# Nanobody mutants against an archaeal HPt domain-containing protein

Target, an HPt domain-containing protein from Archaea: MDGFDAEEWAEMQEMYINHTTKELAKIQEDIDNIIIDSLRTFGHNIKGSGGMYGFEEVTNLGTKIEASAKANDRNKIKLLLEELSDFLKTKI

Starting nanobody (VHH), numbered sequentially along the chain: QVQLQESGGGLVQAGGSLRLSCAASGNISLILIMGWYRQAPGKERELVASITGRGITRYADSVKGRFTISRDNAKNTVYLQMNSLKPEDTAVYYCAALLLGLDAGGGSRLDRHIYWGQGTQVTVSS

Here is the predicted structure of the unmutated complex.
């Protein structure tokens, strides 16, 4: 599974962006009720995955979200999720 | 966690056909690419065919026109229809799947999100 053609790679990137957008939408809809460990997990996962698909900004935002969840700072997480939403919209 | 189960291998005469199937099960996120690799004794494992979720296919030159890969996304299952089989197609055939890397446990490497089946033997007699 090495050496993807440009068309295959573009599909993989689209799938990543679409999936991450859907997961973010679920989180933002439930933001007042979601437990902070779920936000930490989301941040941790996109931190690890963003760069794999060529999206360093997703990795950067994931790092900040994870750190803010560990600091129990829900207000900062809300702002970071909006930044992530804005970024993902540029990649649709 | 993720398991790939191959079926459909066996013994067939040259010129014959076989259909391989592989179903993925377990804690499956999104499967980006499914495919088939093969390994003959003493040789390196080589790509036979792969298919993306939207149906973009790739084939090894040695199988083009004889093999057809297809995928049922709802069942997380990939198929390989092998026609006009030759003795040089004899190998263990491995199913492979690249999953969307959602779990940070494997680091930032795509190859850590590739899963393999245990293989099914295909033997083509002359």
């Amino acid at each position: 599974m090495d050496g993807f053609d440009a068309e295959e790679w573009a599909e993989m990137q689209e799938m990543y962006i679409n999936h991450t957008t859907k997961e973010l939408a679920k989180i933002q809809e439930d933001i007042d009720n979601i437990i902070i460990d779920s936000l930490r997990t989301f941040g941790h996962n996109i931190k690890g995955s963003g760069g794999m698909y060529g999206f360093e900004e997703v990795t950067n935002l994931g790092t900040k979200i994870e750190a803010s969840a560990k600091a129990n700072d829900r207000n900062k997480i809300k702002l970071l999720l909006e930044e992530l939403s804005d970024f993902l919209k540029t990649k649709i | 966690q993720v398991q790939l189960q191959e079926s459909g291998g066996g013994l067939v005469q040259a010129g014959g056909s076989l259909r391989l199937s592989c179903a993925a099960s377990g804690n499956i996120s999104l499967i980006l690419i499914m495919g088939w690799y093969r390994q003959a004794p003493g040789k390196e494992r080589e790509l036979v065919a792969s298919i993306t979720g939207r149906g973009i296919t790739r084939y090894a030159d040695s199988v083009k026109g004889r093999f057809t890969i297809s995928r049922d996304n709802a069942k997380n299952t990939v198929y390989l229809q092998m026609n006009s089989l030759k003795p040089e197609d004899t190998a263990v055939y491995y199913c492979a799947a690249l999953l969307l890397g959602l779990d940070a446990g494997g680091g930032s490497r795509l190859d850590r999100h590739i899963y393999w089946g245990q293989g099914t033997q295909v033997t083509v007699s002359s």

All structures and binding outcomes here come from prediction rather than measurement.

## 1. Ser29 to Asp and Ala104 to Gly

Binder Ser29 in CDR1 has no steady target contact, while Ala104 in CDR3 rests against target His44. With both mutations in place, the target is predicted to be engaged about as well as by the starting design. Gly104 hydrogen-bonds through its backbone to target Asn45 and Asp29 grazes target Met15, but binder Leu30 leaves that methionine. Gains and losses may cancel. The starting design remains the template, the best design so far, on which each mutant is built.

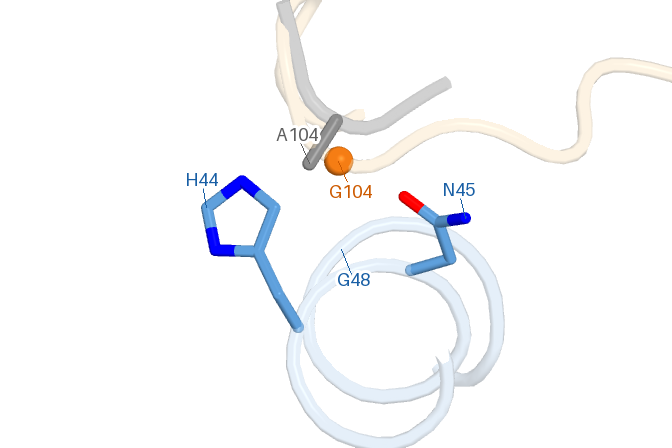
Ala104 to Gly near target His44, Asn45 and Gly48, with the old side chain in gray, the new in orange and target residues in blue. In every panel, a dashed line is a polar contact in that particular model; a bond that most other predictions lack is treated as absent in the text.

## 2. Ala104 to Gly and Gly106 to Ser

Ala104 again starts against target His44, and Gly106, also in CDR3, has no stable contact. With this pair, the binder ends up binding better in the prediction. Gly104 forms the backbone hydrogen bond to target Asn45, while Ser106 makes no lasting contact. Glycine may let the loop approach the target helix and serine may limit its flexibility, but neither effect is isolated. Both mutations enter the template.

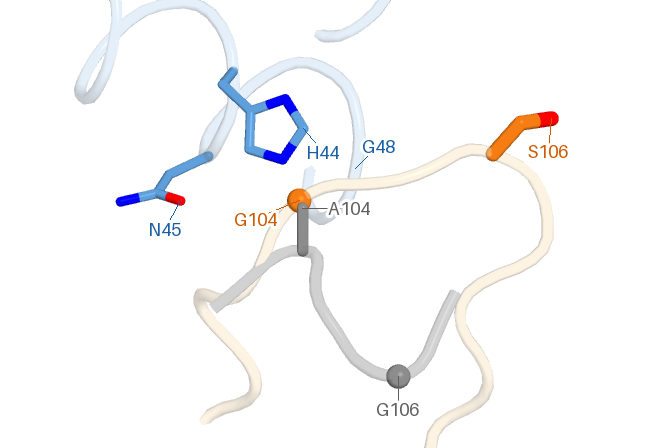
Ala104 to Gly and Gly106 to Ser, with target His44, Asn45 and Gly48.

## 3. Ser108 to Val

In the new template, CDR3 Ser108 lies against target Met52. In the modelled complex, the valine mutant binds far less favorably than the template. Val108 touches target Gly48 as well as Met52, so lost contact is not the explanation. A branched side chain lacking the hydroxyl may suit this part of the loop poorly.

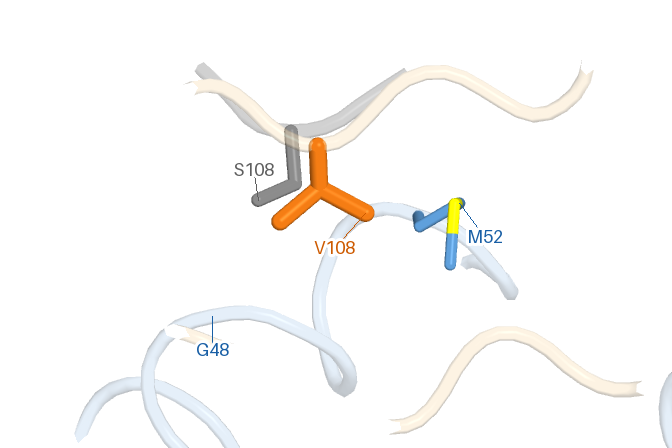
Ser108 to Val, with target Gly48 and Met52.

## 4. Ser108 to Tyr and Ile114 to Val

These CDR3 residues contact target Met52 and Met1, respectively. Together, the mutations likely disfavor complex formation. Tyr108 sits on target Gly48 instead of Met52, and the shorter Val114 no longer holds Met1. Either loss of methionine packing could be responsible.

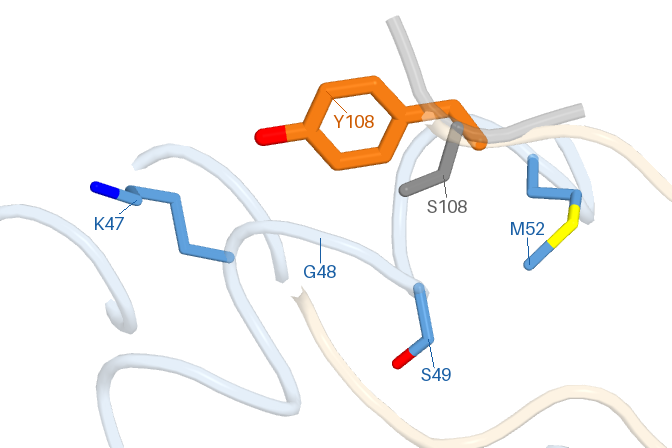
Ser108 to Tyr, with target Lys47, Gly48, Ser49 and Met52.

## 5. Leu30 to Gln and Ser108 to Thr

CDR1 Leu30 leans on target Met15, and Ser108 on target Met52. Given these mutations, the model would expect diminished binding. Gln30 only brushes target His19, Thr108 scarcely reaches target Gly48 and Met52, and binder His113 loses Met52. Threonine keeps a hydroxyl but branches like valine, which may unsettle the loop, although the glutamine could also contribute.

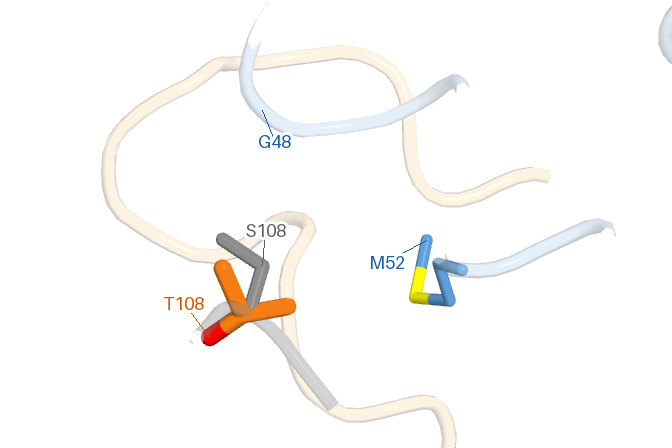
Ser108 to Thr, with target Gly48 and Met52.

## 6. Gly101 to Ala and Leu110 to Val

In CDR3, the Gly101 backbone hydrogen-bonds to target Tyr53, and Leu110 nestles against target Trp9, Met12 and Tyr53. Predicted binding by the double mutant trails that of the template. Ala101 keeps the bond and adds packing on target Met52 and Tyr53, whereas Val110 trades its former partners for target Phe4. Valine may be too short for this hydrophobic patch, though a cost from alanine cannot be excluded.

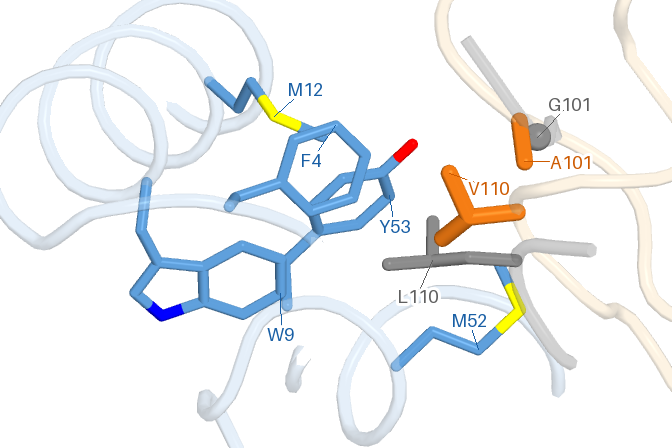
Leu110 to Val and Gly101 to Ala, with target Phe4, Trp9, Met12, Met52 and Tyr53.

## 7. Leu30 to Pro

Binder Leu30 contacts target Met15. With proline in its place, the target is predicted to be engaged about as well as by the template. Pro30 merely skims target Met15 and His19, suggesting that the leucine's packing matters little. The mutation is not retained.

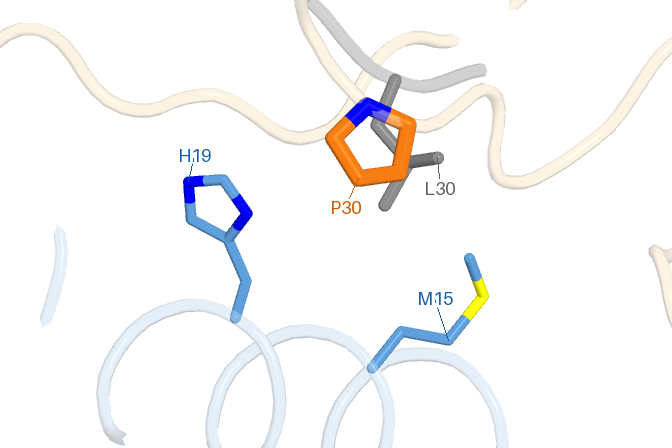
Leu30 to Pro, with target Met15 and His19.

## 8. Ser108 to Arg

The serine sits beside target Met52. With arginine there, the binder ends up with weaker predicted binding. Arg108 forms a salt bridge to target Glu56 but gives up Met52, and binder Tyr37 loses target Met1. A probably exposed ion pair may not repay the cost of accommodating a long side chain.

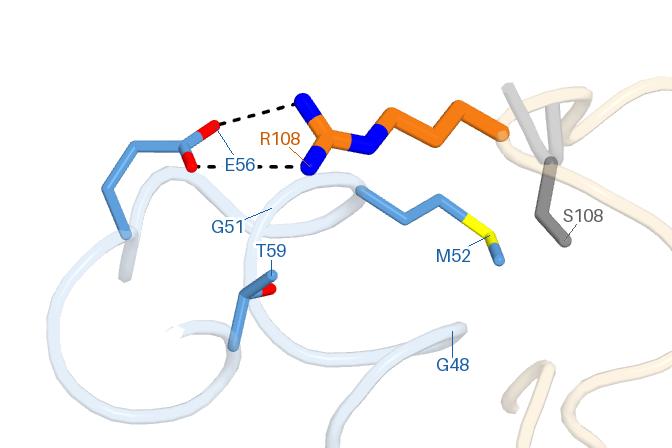
Ser108 to Arg, with target Gly48, Gly51, Met52, Glu56 and Thr59.

## 9. Thr52 to Arg

Binder Thr52 in CDR2 fits against target Glu8 and Glu11 and hydrogen-bonds to the latter. In the modelled complex, this mutant binds far less favorably than the template. No reliable binding geometry emerges, so new contacts cannot be assigned. Although arginine complements glutamate in charge, the site probably needs a compact hydrogen-bond donor.

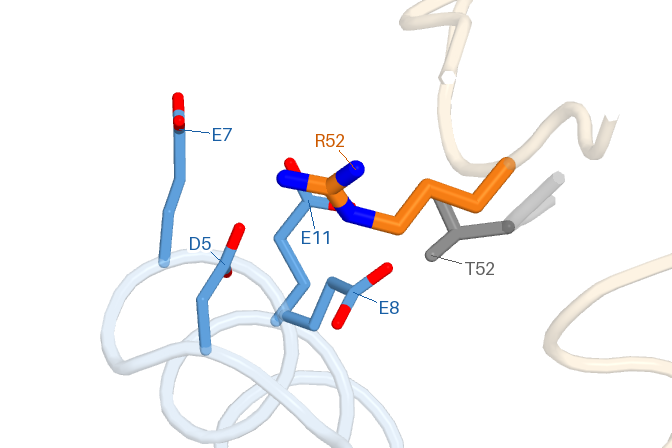
Thr52 to Arg, with target Asp5, Glu7, Glu8 and Glu11.

## 10. Gly53 to Lys and Ser108 to Arg

Binder Gly53 in CDR2 makes a backbone hydrogen bond to target Glu11, and Ser108 contacts target Met52. The pair likely disfavors complex formation. Lys53 preserves the bond and adds contact with target Met15, while Arg108 hardly touches Met52 and forms no salt bridge. Arg108 alone is also unfavorable and could account for the decline, which lysine fails to prevent.

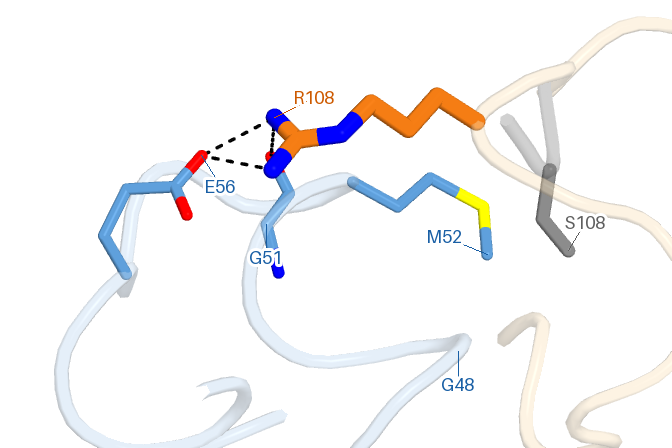
Ser108 to Arg, with target Gly48, Gly51, Met52 and Glu56.

## 11. Thr52 to His

This mutation replaces the binder threonine that contacts target Glu8 and Glu11. Given histidine, the model would expect greatly diminished binding. As with arginine, the complex cannot be placed with confidence. Both replacements can donate hydrogen bonds but are larger than threonine, which points to limited room.

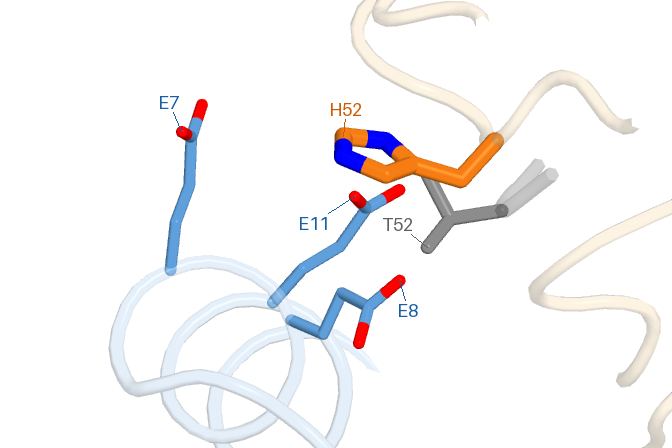
Thr52 to His, with target Glu7, Glu8 and Glu11.

## 12. Ala97 to Leu and Arg109 to Trp

These CDR3 residues make only glancing contact, with target Met1 and Met52 respectively. Predicted binding by the mutant falls short of the template's. Trp109 lies against target Met52 and Tyr53, but Leu97 finds no steady partner and binder Thr52 loses its packing on target Glu11. The added bulk at either position may shift the binder's seating.

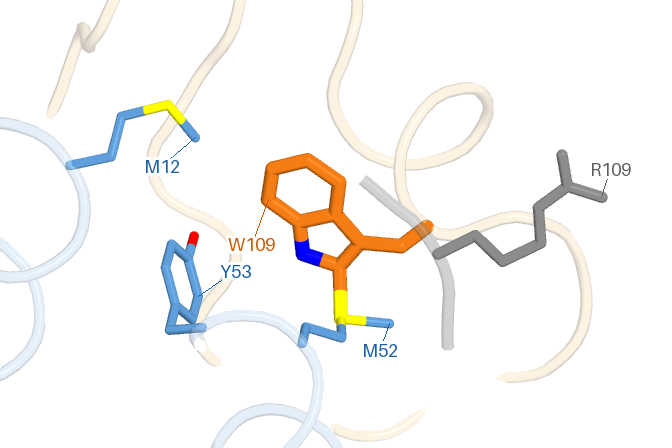
Arg109 to Trp, with target Met12, Met52 and Tyr53.

## 13. Arg58 to Tyr

CDR2 Arg58 forms a salt bridge with target Glu8 and a hydrogen bond to the backbone of target Gly3. With tyrosine in place, the target is predicted to be engaged far worse than by the template. Tyr58 makes neither bond and only grazes Glu8. A neutral ring presumably cannot replace a charged group that ties the target's N-terminal loop and adjoining helix to the binder.

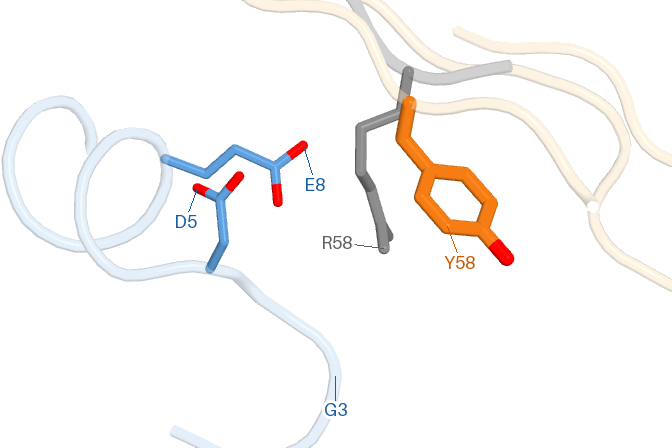
Arg58 to Tyr, with target Gly3, Asp5 and Glu8.

## 14. His113 to Tyr

CDR3 His113 rests on target Met52. With tyrosine, the binder ends up binding better in the prediction. Tyr113 keeps the same partner, and its larger, less polar ring may suit methionine better. Binder Leu102 gains target Tyr16, while Leu30, Leu32 and Leu98 lose target Met15, Tyr53 and Met12, respectively. These same shifts occur in unfavorable mutants, so they explain little. Tyr113 joins the template.

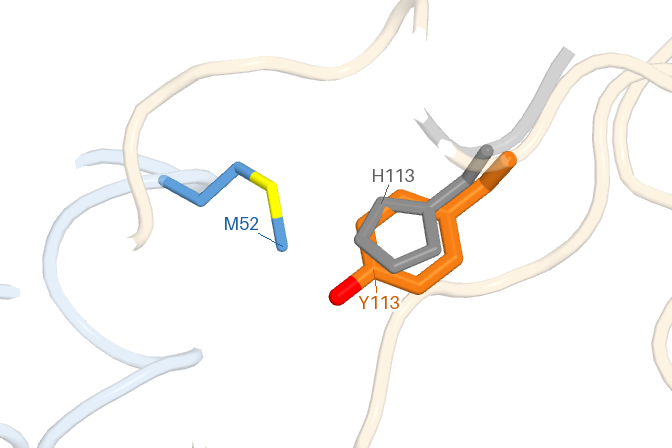
His113 to Tyr, with target Met52.

## 15. Ser29 to Asp and Arg54 to Lys

Binder Ser29 now brushes target Met15. CDR2 Arg54 lies along target Glu11, hydrogen-bonds to it through the backbone and forms a salt bridge with target Glu14. In the modelled complex, the mutant binds about as favorably as the template. Asp29 stays peripheral and Lys54 reproduces all of these interactions, suggesting that either long, positive side chain serves. Neither mutation is kept.

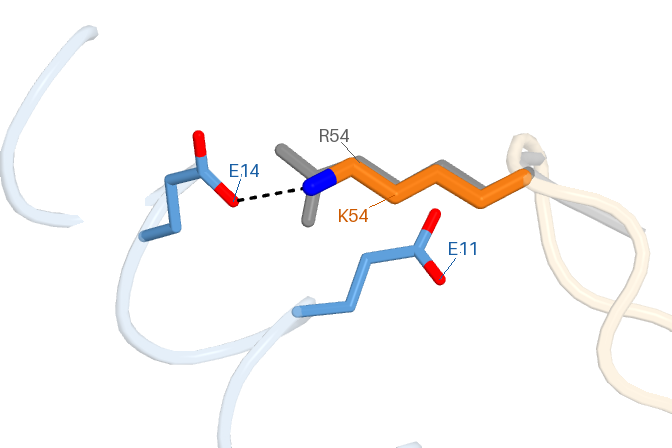
Arg54 to Lys, with target Glu11 and Glu14.

## 16. Arg54 to Phe and Arg109 to Val

Binder Arg54 engages target Glu11 and Glu14, whereas Arg109 lightly touches target Met52. The mutations likely disfavor complex formation strongly. No dependable bound arrangement is obtained. Phenylalanine cannot form the salt bridge to Glu14, a plausible cause, but its effect is not separated from that of Val109.

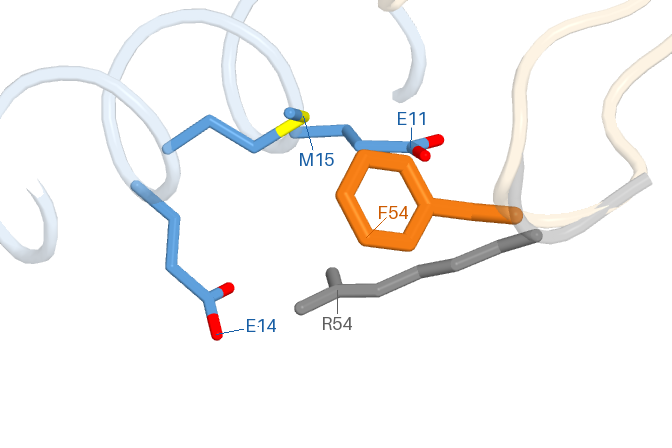
Arg54 to Phe, laid onto the template's pose, with target Glu11, Glu14 and Met15.

## Final design and target preferences

The best design overall is mutant 14, carrying Ala104 to Gly, Gly106 to Ser and His113 to Tyr. It is predicted to bind better than the starting nanobody, with a confidently modelled interface.

Final sequence: QVQLQESGGGLVQAGGSLRLSCAASGNISLILIMGWYRQAPGKERELVASITGRGITRYADSVKGRFTISRDNAKNTVYLQMNSLKPEDTAVYYCAALLLGLDGGSGSRLDRYIYWGQGTQVTVSS

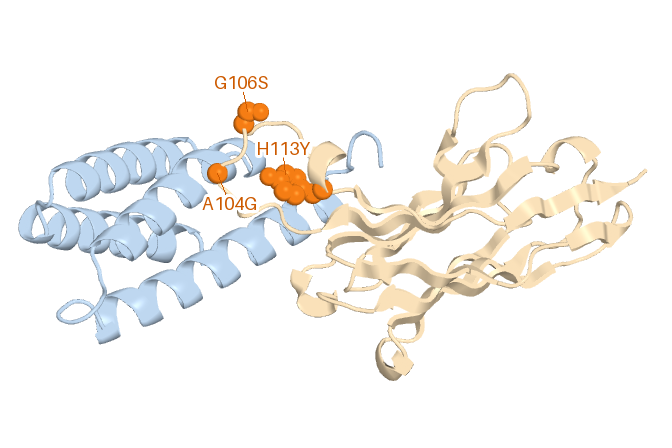
The final complex, with the target in pale blue, the binder in pale orange and side chains differing from the start as orange spheres.

Against the target's acidic helix face of Glu8, Glu11 and Glu14, the predictions favor a CDR2 with compact, hydrogen-bonding Thr52, arginine or lysine at 54, and Arg58. Larger residues at 52 and mutants that remove either positive charge fare very poorly.

The target's nonpolar surface is met by hydrophobic binder residues. Ile33, Tyr37, Leu98 and Ile114 cover target Met1 or Phe4, Leu32 covers target Met12 and Met15, and Leu100 and Leu102 cover target Tyr16 and His19. Leu110 reaches target Phe4, Met52 and Tyr53, and tyrosine is preferred to histidine at 113, against Met52. Shortening Leu110 or Ile114 is disfavored, though each was tested only alongside another mutation.

Elsewhere in CDR3, the predictions favor Gly104 paired with Ser106, with the glycine backbone bonding to target His44 and Asn45. They also favor keeping the small Ser108 over branched or bulky replacements, even those that add a contact or salt bridge. Binder positions 29 and 30 appear more forgiving.